A flat, greasy patch is easy to cover and hard to grip, while a charged patch grips only partners of the opposite charge. This site poses both problems at once. Its helices present oily side chains and an alanine beside acids and bases, so a binder must bury grease and pair charges within a few residues of each other. The target is a Sel1 repeat family protein from Caballeronia sordidicola, and Sel1 repeats are short helical pairs that stack into a curved array. The binder is a nanobody, a single antibody domain that reaches its target mainly through three loops, CDR1, CDR2 and CDR3.

Every structure and every ranking here is computed: a structure prediction model scores how well each interface holds, and nothing has been measured at the bench.

Target sequence: MQIGIDKHPALRVTYALSLFAGTGGDSDSELANRILIDVLKDENAQDKLKGLSAAALGDSARLGRGEALDVELAKARYEMAFGFGHREAAQTLALYWENRWGCTASGDSVPNRAIAQKWYKRCGENNQKILQTASPIAS

Starting nanobody, the first baseline: DVQLQESGGGLVQAGGSLRLSCAASGSILSFQTNGWWRQAPGKEREFVARINRFGDINLADSVKGRFTISIDSAENTLALQMNRLKPEDTAVYYCFAIEYTRYWGQGTQVTVSS

The two are predicted to dock like this:
Amino acid sequence: MQIGIDKHPALRVTYALSLFAGTGGDSDSELANRILIDVLKDENAQDKLKGLSAAALGDSARLGRGEALDVELAKARYEMAFGFGHREAAQTLALYWENRWGCTASGDSVPNRAIAQKWYKRCGENNQKILQTASPIAS
Amino acid sequence: DVQLQESGGGLVQAGGSLRLSCAASGSILSFQTNGWWRQAPGKEREFVARINRFGDINLADSVKGRFTISIDSAENTLALQMNRLKPEDTAVYYCFAIEYTRYWGQGTQVTVSS
Repeated sequence: MQIGIDKHPALRVTYALSLFAGTGGDSDSELANRILIDVLKDENAQDKLKGLSAAALGDSARLGRGEALDVELAKARYEMAFGFGHREAAQTLALYWENRWGCTASGDSVPNRAIAQKWYKRCGENNQKILQTASPIAS
Repeated sequence: DVQLQESGGGLVQAGGSLRLSCAASGSILSFQTNGWWRQAPGKEREFVARINRFGDINLADSVKGRFTISIDSAENTLALQMNRLKPEDTAVYYCFAIEYTRYWGQGTQVTVSS
């Protein structure tokens, strides 16, 4: 019996997250980001793992961790995480829309309380796993 | 990779309108976010508008009430309707799409004369 880490999305996610916690710096973070993107592309990965992966990638874009800081990419990745059922991403979106998307602008960084309230409300909802219209994963 | 192609740019008088379109090599509805940025001469790129897969729309304050972003699923295009154009709107307009990473179009020039 042969067990490969490439066939176990949960092990791949765990490894990627450990790379962020390590002392290897930007090169480990770049590798972690690539692994997490591969998980998002893996049709066999569970939505829970895809949600965790998208949220961690949101952090990477928001912080410039292993890639350039990109607020719009961060927003999209957290929204993707919410679409995979990672409800914590709605709270993350709400907090950053309310308070500011970082110290330096790389997109629309201005706080917006109306948008924040929309995402706070969504934090308590369980009515969207993917887009209600055409789903890019389904197509 | 995703390829994005803008069209509809050009020269227009102040107060006029233009409609930009962005065609994608894949299904436009497959992206998490579609949007527009612009860059005026000597300035940094500026966010203009976005629409996500949930249908949420965000517009920069400078264009709110004048610009409308939409997706035409039948034509598989992203559109930016720009009304009441001002000389300050003169810029190269870039569409962007986010699947897992960000993709940019090549840009289309919009020039608003006084």

Numbering simply counts along each chain, not by an antibody scheme.

## Variant 1: p.Phe31Val/p.Tyr100Ile/p.Arg102Leu

Q: What happens when three binder residues all become aliphatic? In the baseline, Phe31 in CDR1 has no steady contact. In CDR3, Tyr100 packs against target Leu40, Lys41 and Met80, and its backbone hydrogen-bonds to target Arg77. Arg102, also in CDR3, forms a salt bridge with target Asp70.

A: The variant ranks worse, so the baseline stays. Ile100 keeps the backbone hydrogen bond and reaches target Ile37, Leu40 and Lys41, but not Met80. Leu102 sits only loosely near Asp70 and Leu73. A likely contributor is the lost salt bridge, since leucine has no charge to offer an aspartate, though three mutations arrive together and none can be blamed alone.

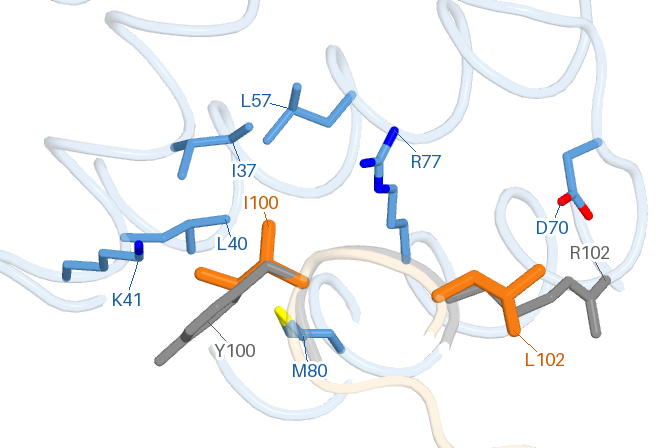
Close-up of p.Tyr100Ile and p.Arg102Leu near target Leu40, Asp70 and Met80, with the old side chains in gray, the new ones in orange and the target's residues in blue. Here and below, any dashes link polar atoms that lie close in one sampled model; only those that persist from model to model count as bonds in the text.

## Variant 2: p.Gln32Gly/p.Tyr100Gly/p.Arg102Lys

Q: Can two side chains be stripped away while a third keeps its charge? Gln32 in CDR1 packs on target Ala76, Glu79 and Met80. Tyr100 and Arg102 make the contacts just described.

A: The variant ranks level with the baseline, which is retained. Gly32 touches nothing steadily, and Gly100 keeps only its backbone hydrogen bond to Arg77. Lys102 still pairs with Asp70 and also packs on Leu73. The whole pose shifts, and binder Thr33 gains a hydrogen bond to Glu79. Losses and gains may offset one another, but the combination cannot show which mutation helps or hurts.

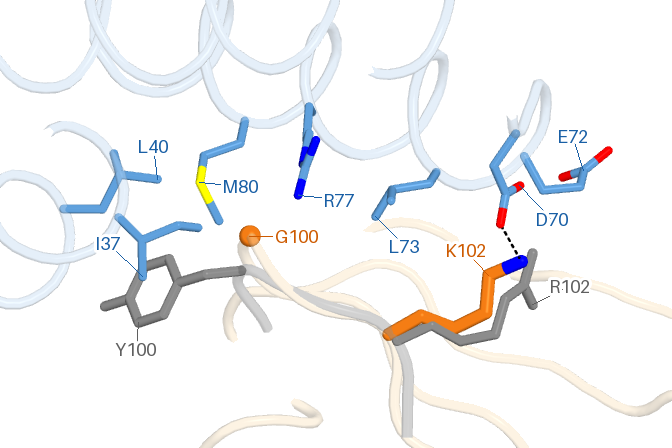
Close-up of p.Tyr100Gly and p.Arg102Lys, with target Leu40, Asp70, Leu73 and Met80 among the residues drawn.

## Variant 3: p.Arg102Lys

Q: What does the lysine do by itself? The baseline still has Arg102, in a salt bridge with target Asp70.

A: The variant comes out ahead in the prediction and becomes the new baseline. Lys102 makes the same salt bridge to Asp70. Both side chains are positive, so the charge match survives, but the contacts do not explain why lysine should be preferred.

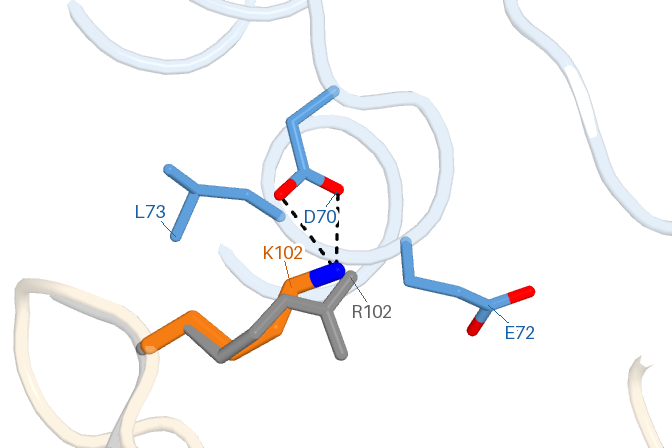
Close-up of p.Arg102Lys beside target Asp70, Glu72 and Leu73.

## Variant 4: p.Tyr100Trp

Q: Would a larger aromatic ring serve better at position 100? In the baseline, now carrying Lys102, Tyr100 packs on target Ile37, Leu40, Lys41 and Met80, with its backbone bonded to Arg77.

A: The mutation is computed to be unfavorable, and the baseline does not change. Trp100 keeps the backbone hydrogen bond and the packing on Ile37, Leu40 and Lys41, but loses Met80. Elsewhere, framework residues Trp37 and Phe47 let go of target Glu72. The larger ring probably fits this spot less well than tyrosine does.

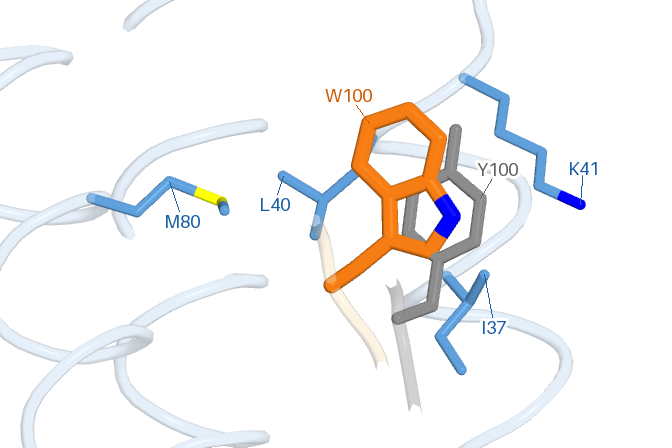
Close-up of p.Tyr100Trp against target Ile37, Leu40, Lys41 and Met80.

## Variant 5: p.Asn52Gly

Q: How much does a single polar side chain in CDR2 matter? Asn52 packs on target Glu79 and hydrogen-bonds to it.

A: Predicted affinity is essentially unchanged, and the baseline is kept. Gly52 has no side chain and makes no steady contact. Meanwhile binder Phe96 and Lys102 begin to pack on Glu72, while Phe54 loses its touch on Gly83. Those new contacts may compensate for the missing hydrogen bond, so Asn52 looks useful in the model without being indispensable.

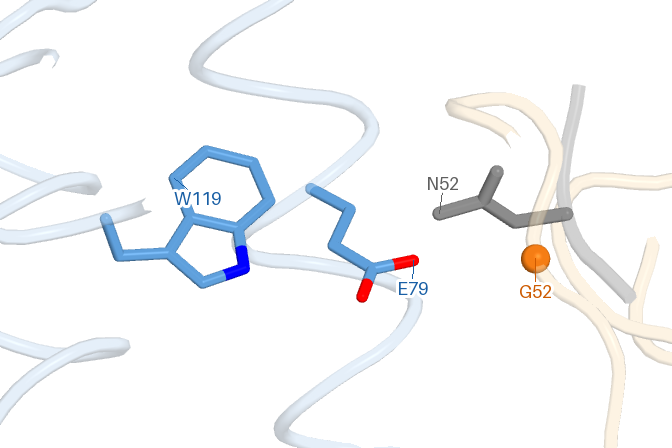
Close-up of p.Asn52Gly, with target Glu79 and Trp119 drawn.

## Variant 6: p.Thr101Tyr

Q: What if a small CDR3 residue becomes a large aromatic one? Thr101 lies at the edge of the contact, only grazing target Ile37, Leu73 and Arg77.

A: The variant outperforms the baseline in silico and replaces it. Tyr101 now packs firmly on Ile37. There are changes further off too: binder Trp37 hydrogen-bonds to Glu72, and Arg50 forms a salt bridge with Asp108. The simplest inference is that a bigger, aromatic side chain covers an oily surface that threonine is too small to reach.

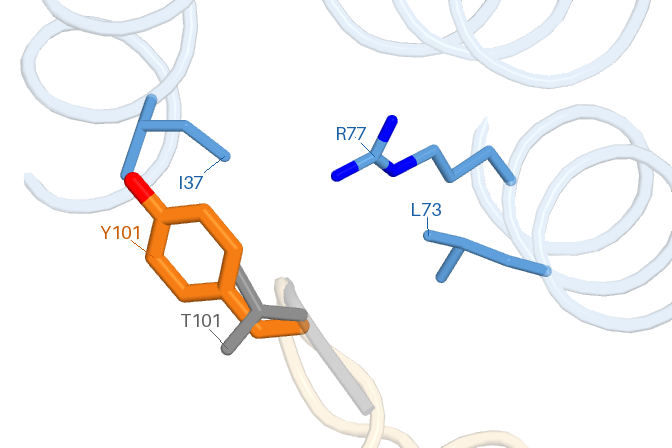
Close-up of p.Thr101Tyr near target Ile37, Leu73 and Arg77.

## Variant 7: p.Leu29Ser/p.Tyr101Thr/p.Lys102Thr

Q: Does CDR3 tolerate two threonines side by side? The baseline now has Tyr101 packed on target Ile37, and Lys102 in salt bridges with Asp70 and Glu72. Leu29 in CDR1 has no steady contact.

A: The variant ranks worse, leaving the baseline in place. Thr101 falls back to grazing Ile37, Leu73 and Arg77, and Thr102 is only loosely near Asp70 and Leu73. Ser29 comes no closer than a marginal touch on Ile137. Losing both the aromatic packing and the positive charge fits the result, though the two losses cannot be weighed separately.

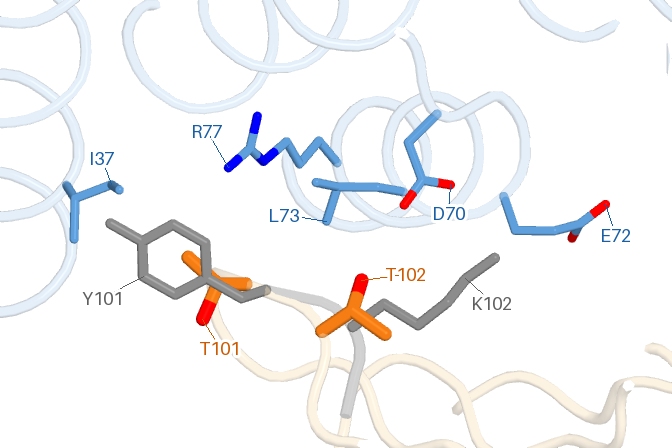
Close-up of p.Tyr101Thr and p.Lys102Thr near target Ile37, Asp70 and Glu72.

## Variant 8: p.Thr33Ala/p.Asn34Leu/p.Arg53Lys

Q: Can mutations matter where there is little contact to change? Thr33 in CDR1 sits loosely near target Ala76 and Glu79. Asn34, its CDR1 neighbor, and Arg53 in CDR2 have no steady contact.

A: Predicted affinity increases, and this variant is the baseline from here on. Yet Ala33 stays just as loosely placed, and Leu34 and Lys53 still touch nothing steadily. The visible change is in the framework, where Trp37 leaves Glu72 and Ser106 and packs on Asp108. The contacts do not account for the gain, and the three mutations cannot be told apart.

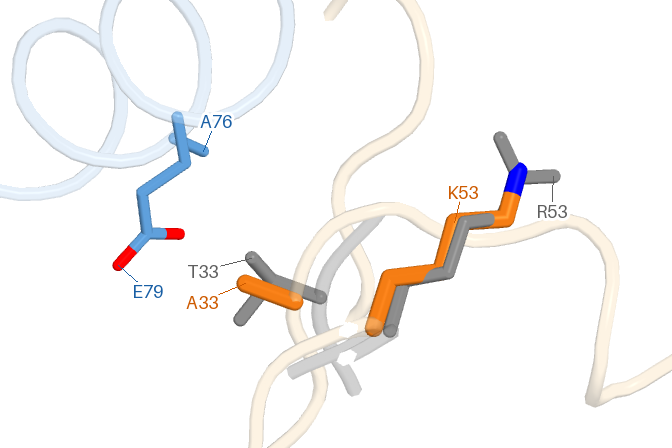
Close-up of p.Thr33Ala and p.Arg53Lys, with target Ala76 and Glu79 drawn.

## Variant 9: p.Tyr101Gly

Q: What remains at position 101 without a side chain? Tyr101 packs on target Ile37 in the baseline.

A: The variant underperforms in silico, and the baseline holds. Gly101 only brushes Leu73, and Lys102 next door no longer packs on Glu72. With a single mutation the reading is cleaner: the tyrosine side chain appears to earn its place by covering Ile37.

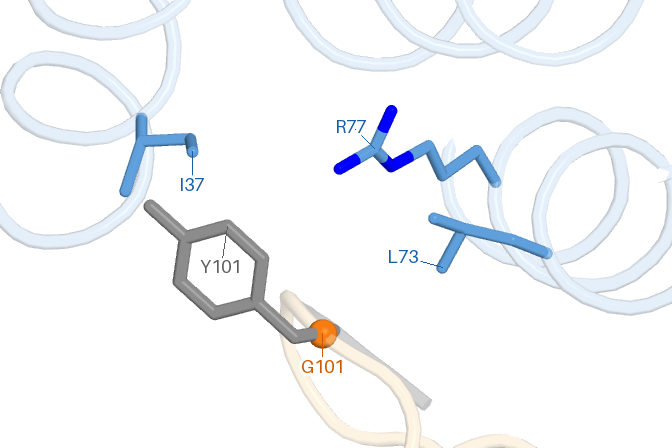
Close-up of p.Tyr101Gly near target Ile37, Leu73 and Arg77.

## Variant 10: p.Asp56Glu

Q: Is one acid as good as another in CDR2? Asp56 forms salt bridges with target Lys118 and Arg122.

A: The two rank about equally, so the baseline carries on. That is surprising, because Glu56 loses both salt bridges and sits close to target Glu79, where like charges repel. The contacts alone would suggest a penalty, and they do not explain why none appears.

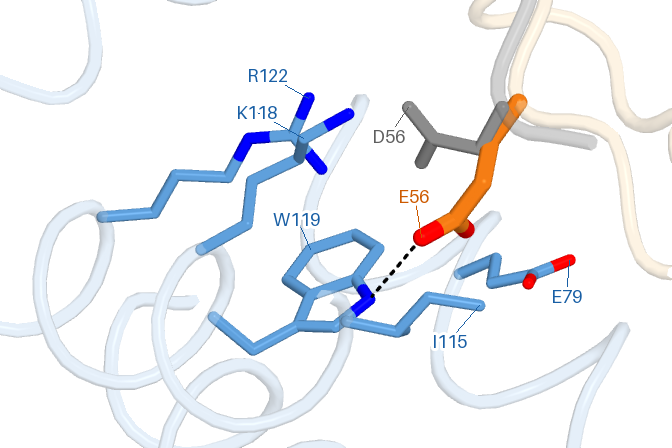
Close-up of p.Asp56Glu, with target Glu79, Lys118 and Arg122 among the residues drawn.

## Variant 11: p.Gln32Ser/p.Asp56Phe/p.Ile98Leu

Q: What follows from a shorter polar residue, an acid turned aromatic and a reshaped aliphatic? Gln32 packs on target Ala76, Glu79 and Met80. Asp56 pairs with Lys118 and Arg122. Ile98 in CDR3 packs on Glu72, Leu73 and Ala76.

A: The variant ranks much worse, and the baseline stands. Ser32 keeps only Ala76, Phe56 finds no steady contact, and Leu98 touches the same three residues as before. The pose shifts, and Phe96 and Lys102 lose their packing on Glu72. Phenylalanine cannot replace a negative charge facing two bases, which may contribute, but the share of each mutation is unknown.

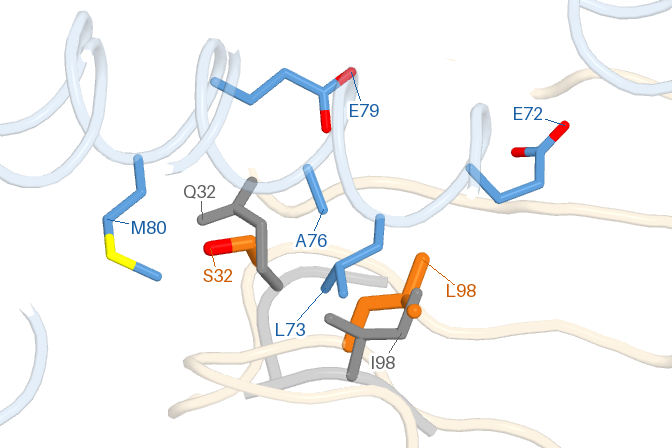
Close-up of p.Gln32Ser and p.Ile98Leu near target Glu72, Leu73, Ala76 and Glu79.

## Variant 12: p.Ile98Trp

Q: Could a big aromatic ring at position 98 cover more than isoleucine does? Ile98 packs on target Glu72, Leu73 and Ala76.

A: Predicted affinity decreases sharply, and the baseline is unchanged. Trp98 still packs on the same three residues, while Trp37 loses Asp108 and Lys102 loses Glu72. The likely reason is size: tryptophan is much bulkier and may disturb its surroundings even as its own contacts persist.

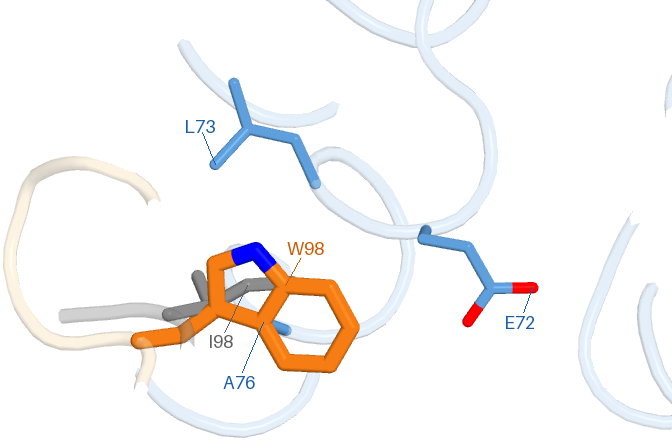
Close-up of p.Ile98Trp against target Glu72, Leu73 and Ala76.

## Variant 13: p.Ile98Asn

Q: And if position 98 turns polar instead? The baseline still has Ile98 on target Glu72, Leu73 and Ala76.

A: The variant comes out behind in the prediction, so the baseline remains. Asn98 packs on Leu73 and Ala76 but not Glu72. The pose shifts, and Phe54 picks up a contact with Leu131. A polar side chain is probably a poor partner for the oily Leu73 and Ala76.

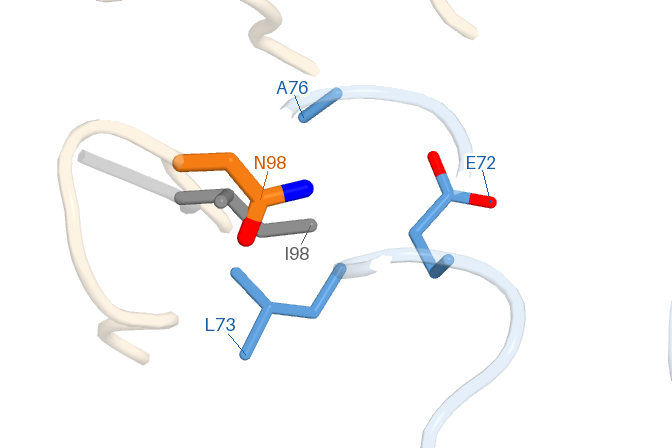
Close-up of p.Ile98Asn against target Glu72, Leu73 and Ala76.

## Variant 14: p.Phe54Val/p.Tyr100Trp/p.Tyr101Ser

Q: What if three aromatic positions change together? Phe54 in CDR2 packs on target Glu79, Phe82, Gly83 and Trp119. Tyr100 covers Ile37, Leu40, Lys41 and Met80, and Tyr101 packs on Ile37.

A: The variant ranks far below the baseline, which persists. Val54 barely reaches Arg122, Trp100 again misses Met80, and Ser101 only grazes Ile37, Leu73 and Arg77. Losing aromatic surface at 54 and 101 plausibly hurts, but the combination does not divide the cost.

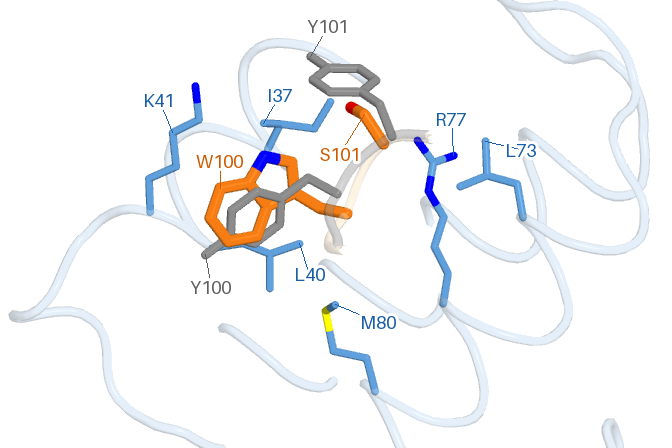
Close-up of p.Tyr100Trp and p.Tyr101Ser near target Ile37, Leu40, Lys41 and Met80.

## Variant 15: p.Arg50Gln

Q: Can a neutral polar residue stand in for an arginine between acids? Arg50 in CDR2 forms salt bridges with target Glu72 and Glu79.

A: The mutation is computed to be strongly unfavorable, and the baseline is kept. Gln50 sits only loosely near Glu72 and Trp97. Lys102 gains a salt bridge with Glu72, but that does not rescue the ranking. Glutamine is polar but uncharged, so the loss of both salt bridges is the likely reason.

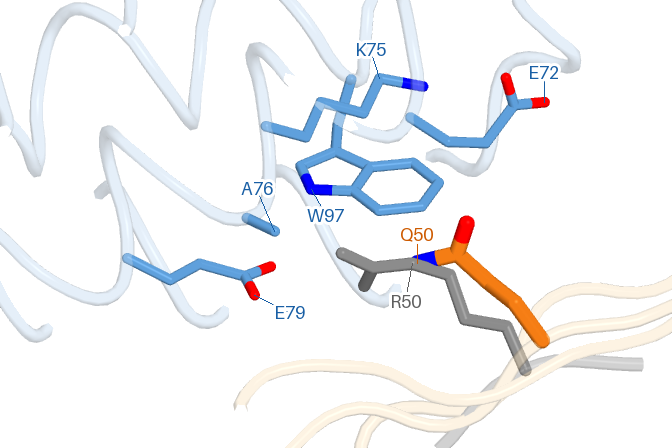
Close-up of p.Arg50Gln, with target Glu72, Glu79 and Trp97 among the residues drawn.

## What this target wants from a binder

The overall best is the baseline set by variant 8. It carries p.Thr33Ala/p.Asn34Leu/p.Arg53Lys/p.Thr101Tyr/p.Arg102Lys and ranks far better than the starting nanobody in the prediction.

Final sequence: DVQLQESGGGLVQAGGSLRLSCAASGSILSFQALGWWRQAPGKEREFVARINKFGDINLADSVKGRFTISIDSAENTLALQMNRLKPEDTAVYYCFAIEYYKYWGQGTQVTVSS

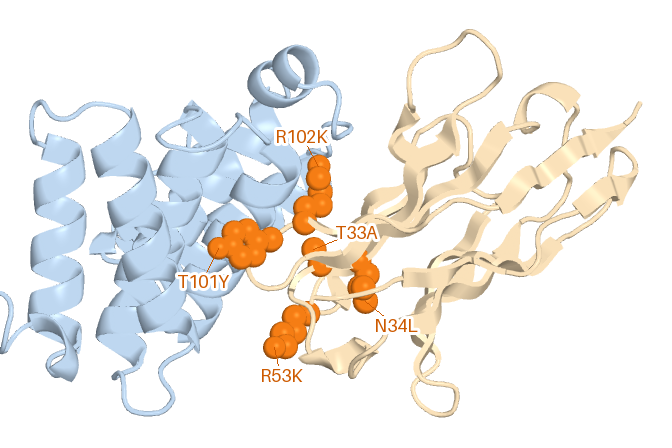
The whole final complex, with the target in pale blue, the binder in pale orange and the side chains that differ from the start as orange spheres.

The predictions favor a binder that matches charge with charge and grease with grease. Position 50 wants a positive side chain facing Glu72 and Glu79; neutral glutamine costs a great deal. Position 102 also favors a positive charge near Asp70, with lysine ahead of arginine, while the neutral replacements fell behind only in company with other mutations.

Position 101 wants a large aromatic to cover Ile37: tyrosine beats threonine, and glycine gives the gain back. Position 100 favors tyrosine over tryptophan, so more bulk is not automatically better. Position 98 favors isoleucine; tryptophan and asparagine both lose on their own, and leucine loses within a combination.

Other lessons are softer. Phe54 covers a broad patch around Phe82 and Trp119 and seems worth keeping, although its replacement was never tried alone. Asn52 can be removed at little predicted cost, and Asp56 tolerates glutamate, while phenylalanine there was tried only alongside other changes. The joint change at 33, 34 and 53 helps for reasons the contacts do not reveal.

What to avoid, then, is neutralizing the positive charges that face the acids, shrinking the aromatic at 101, or forcing bulk or polarity into position 98.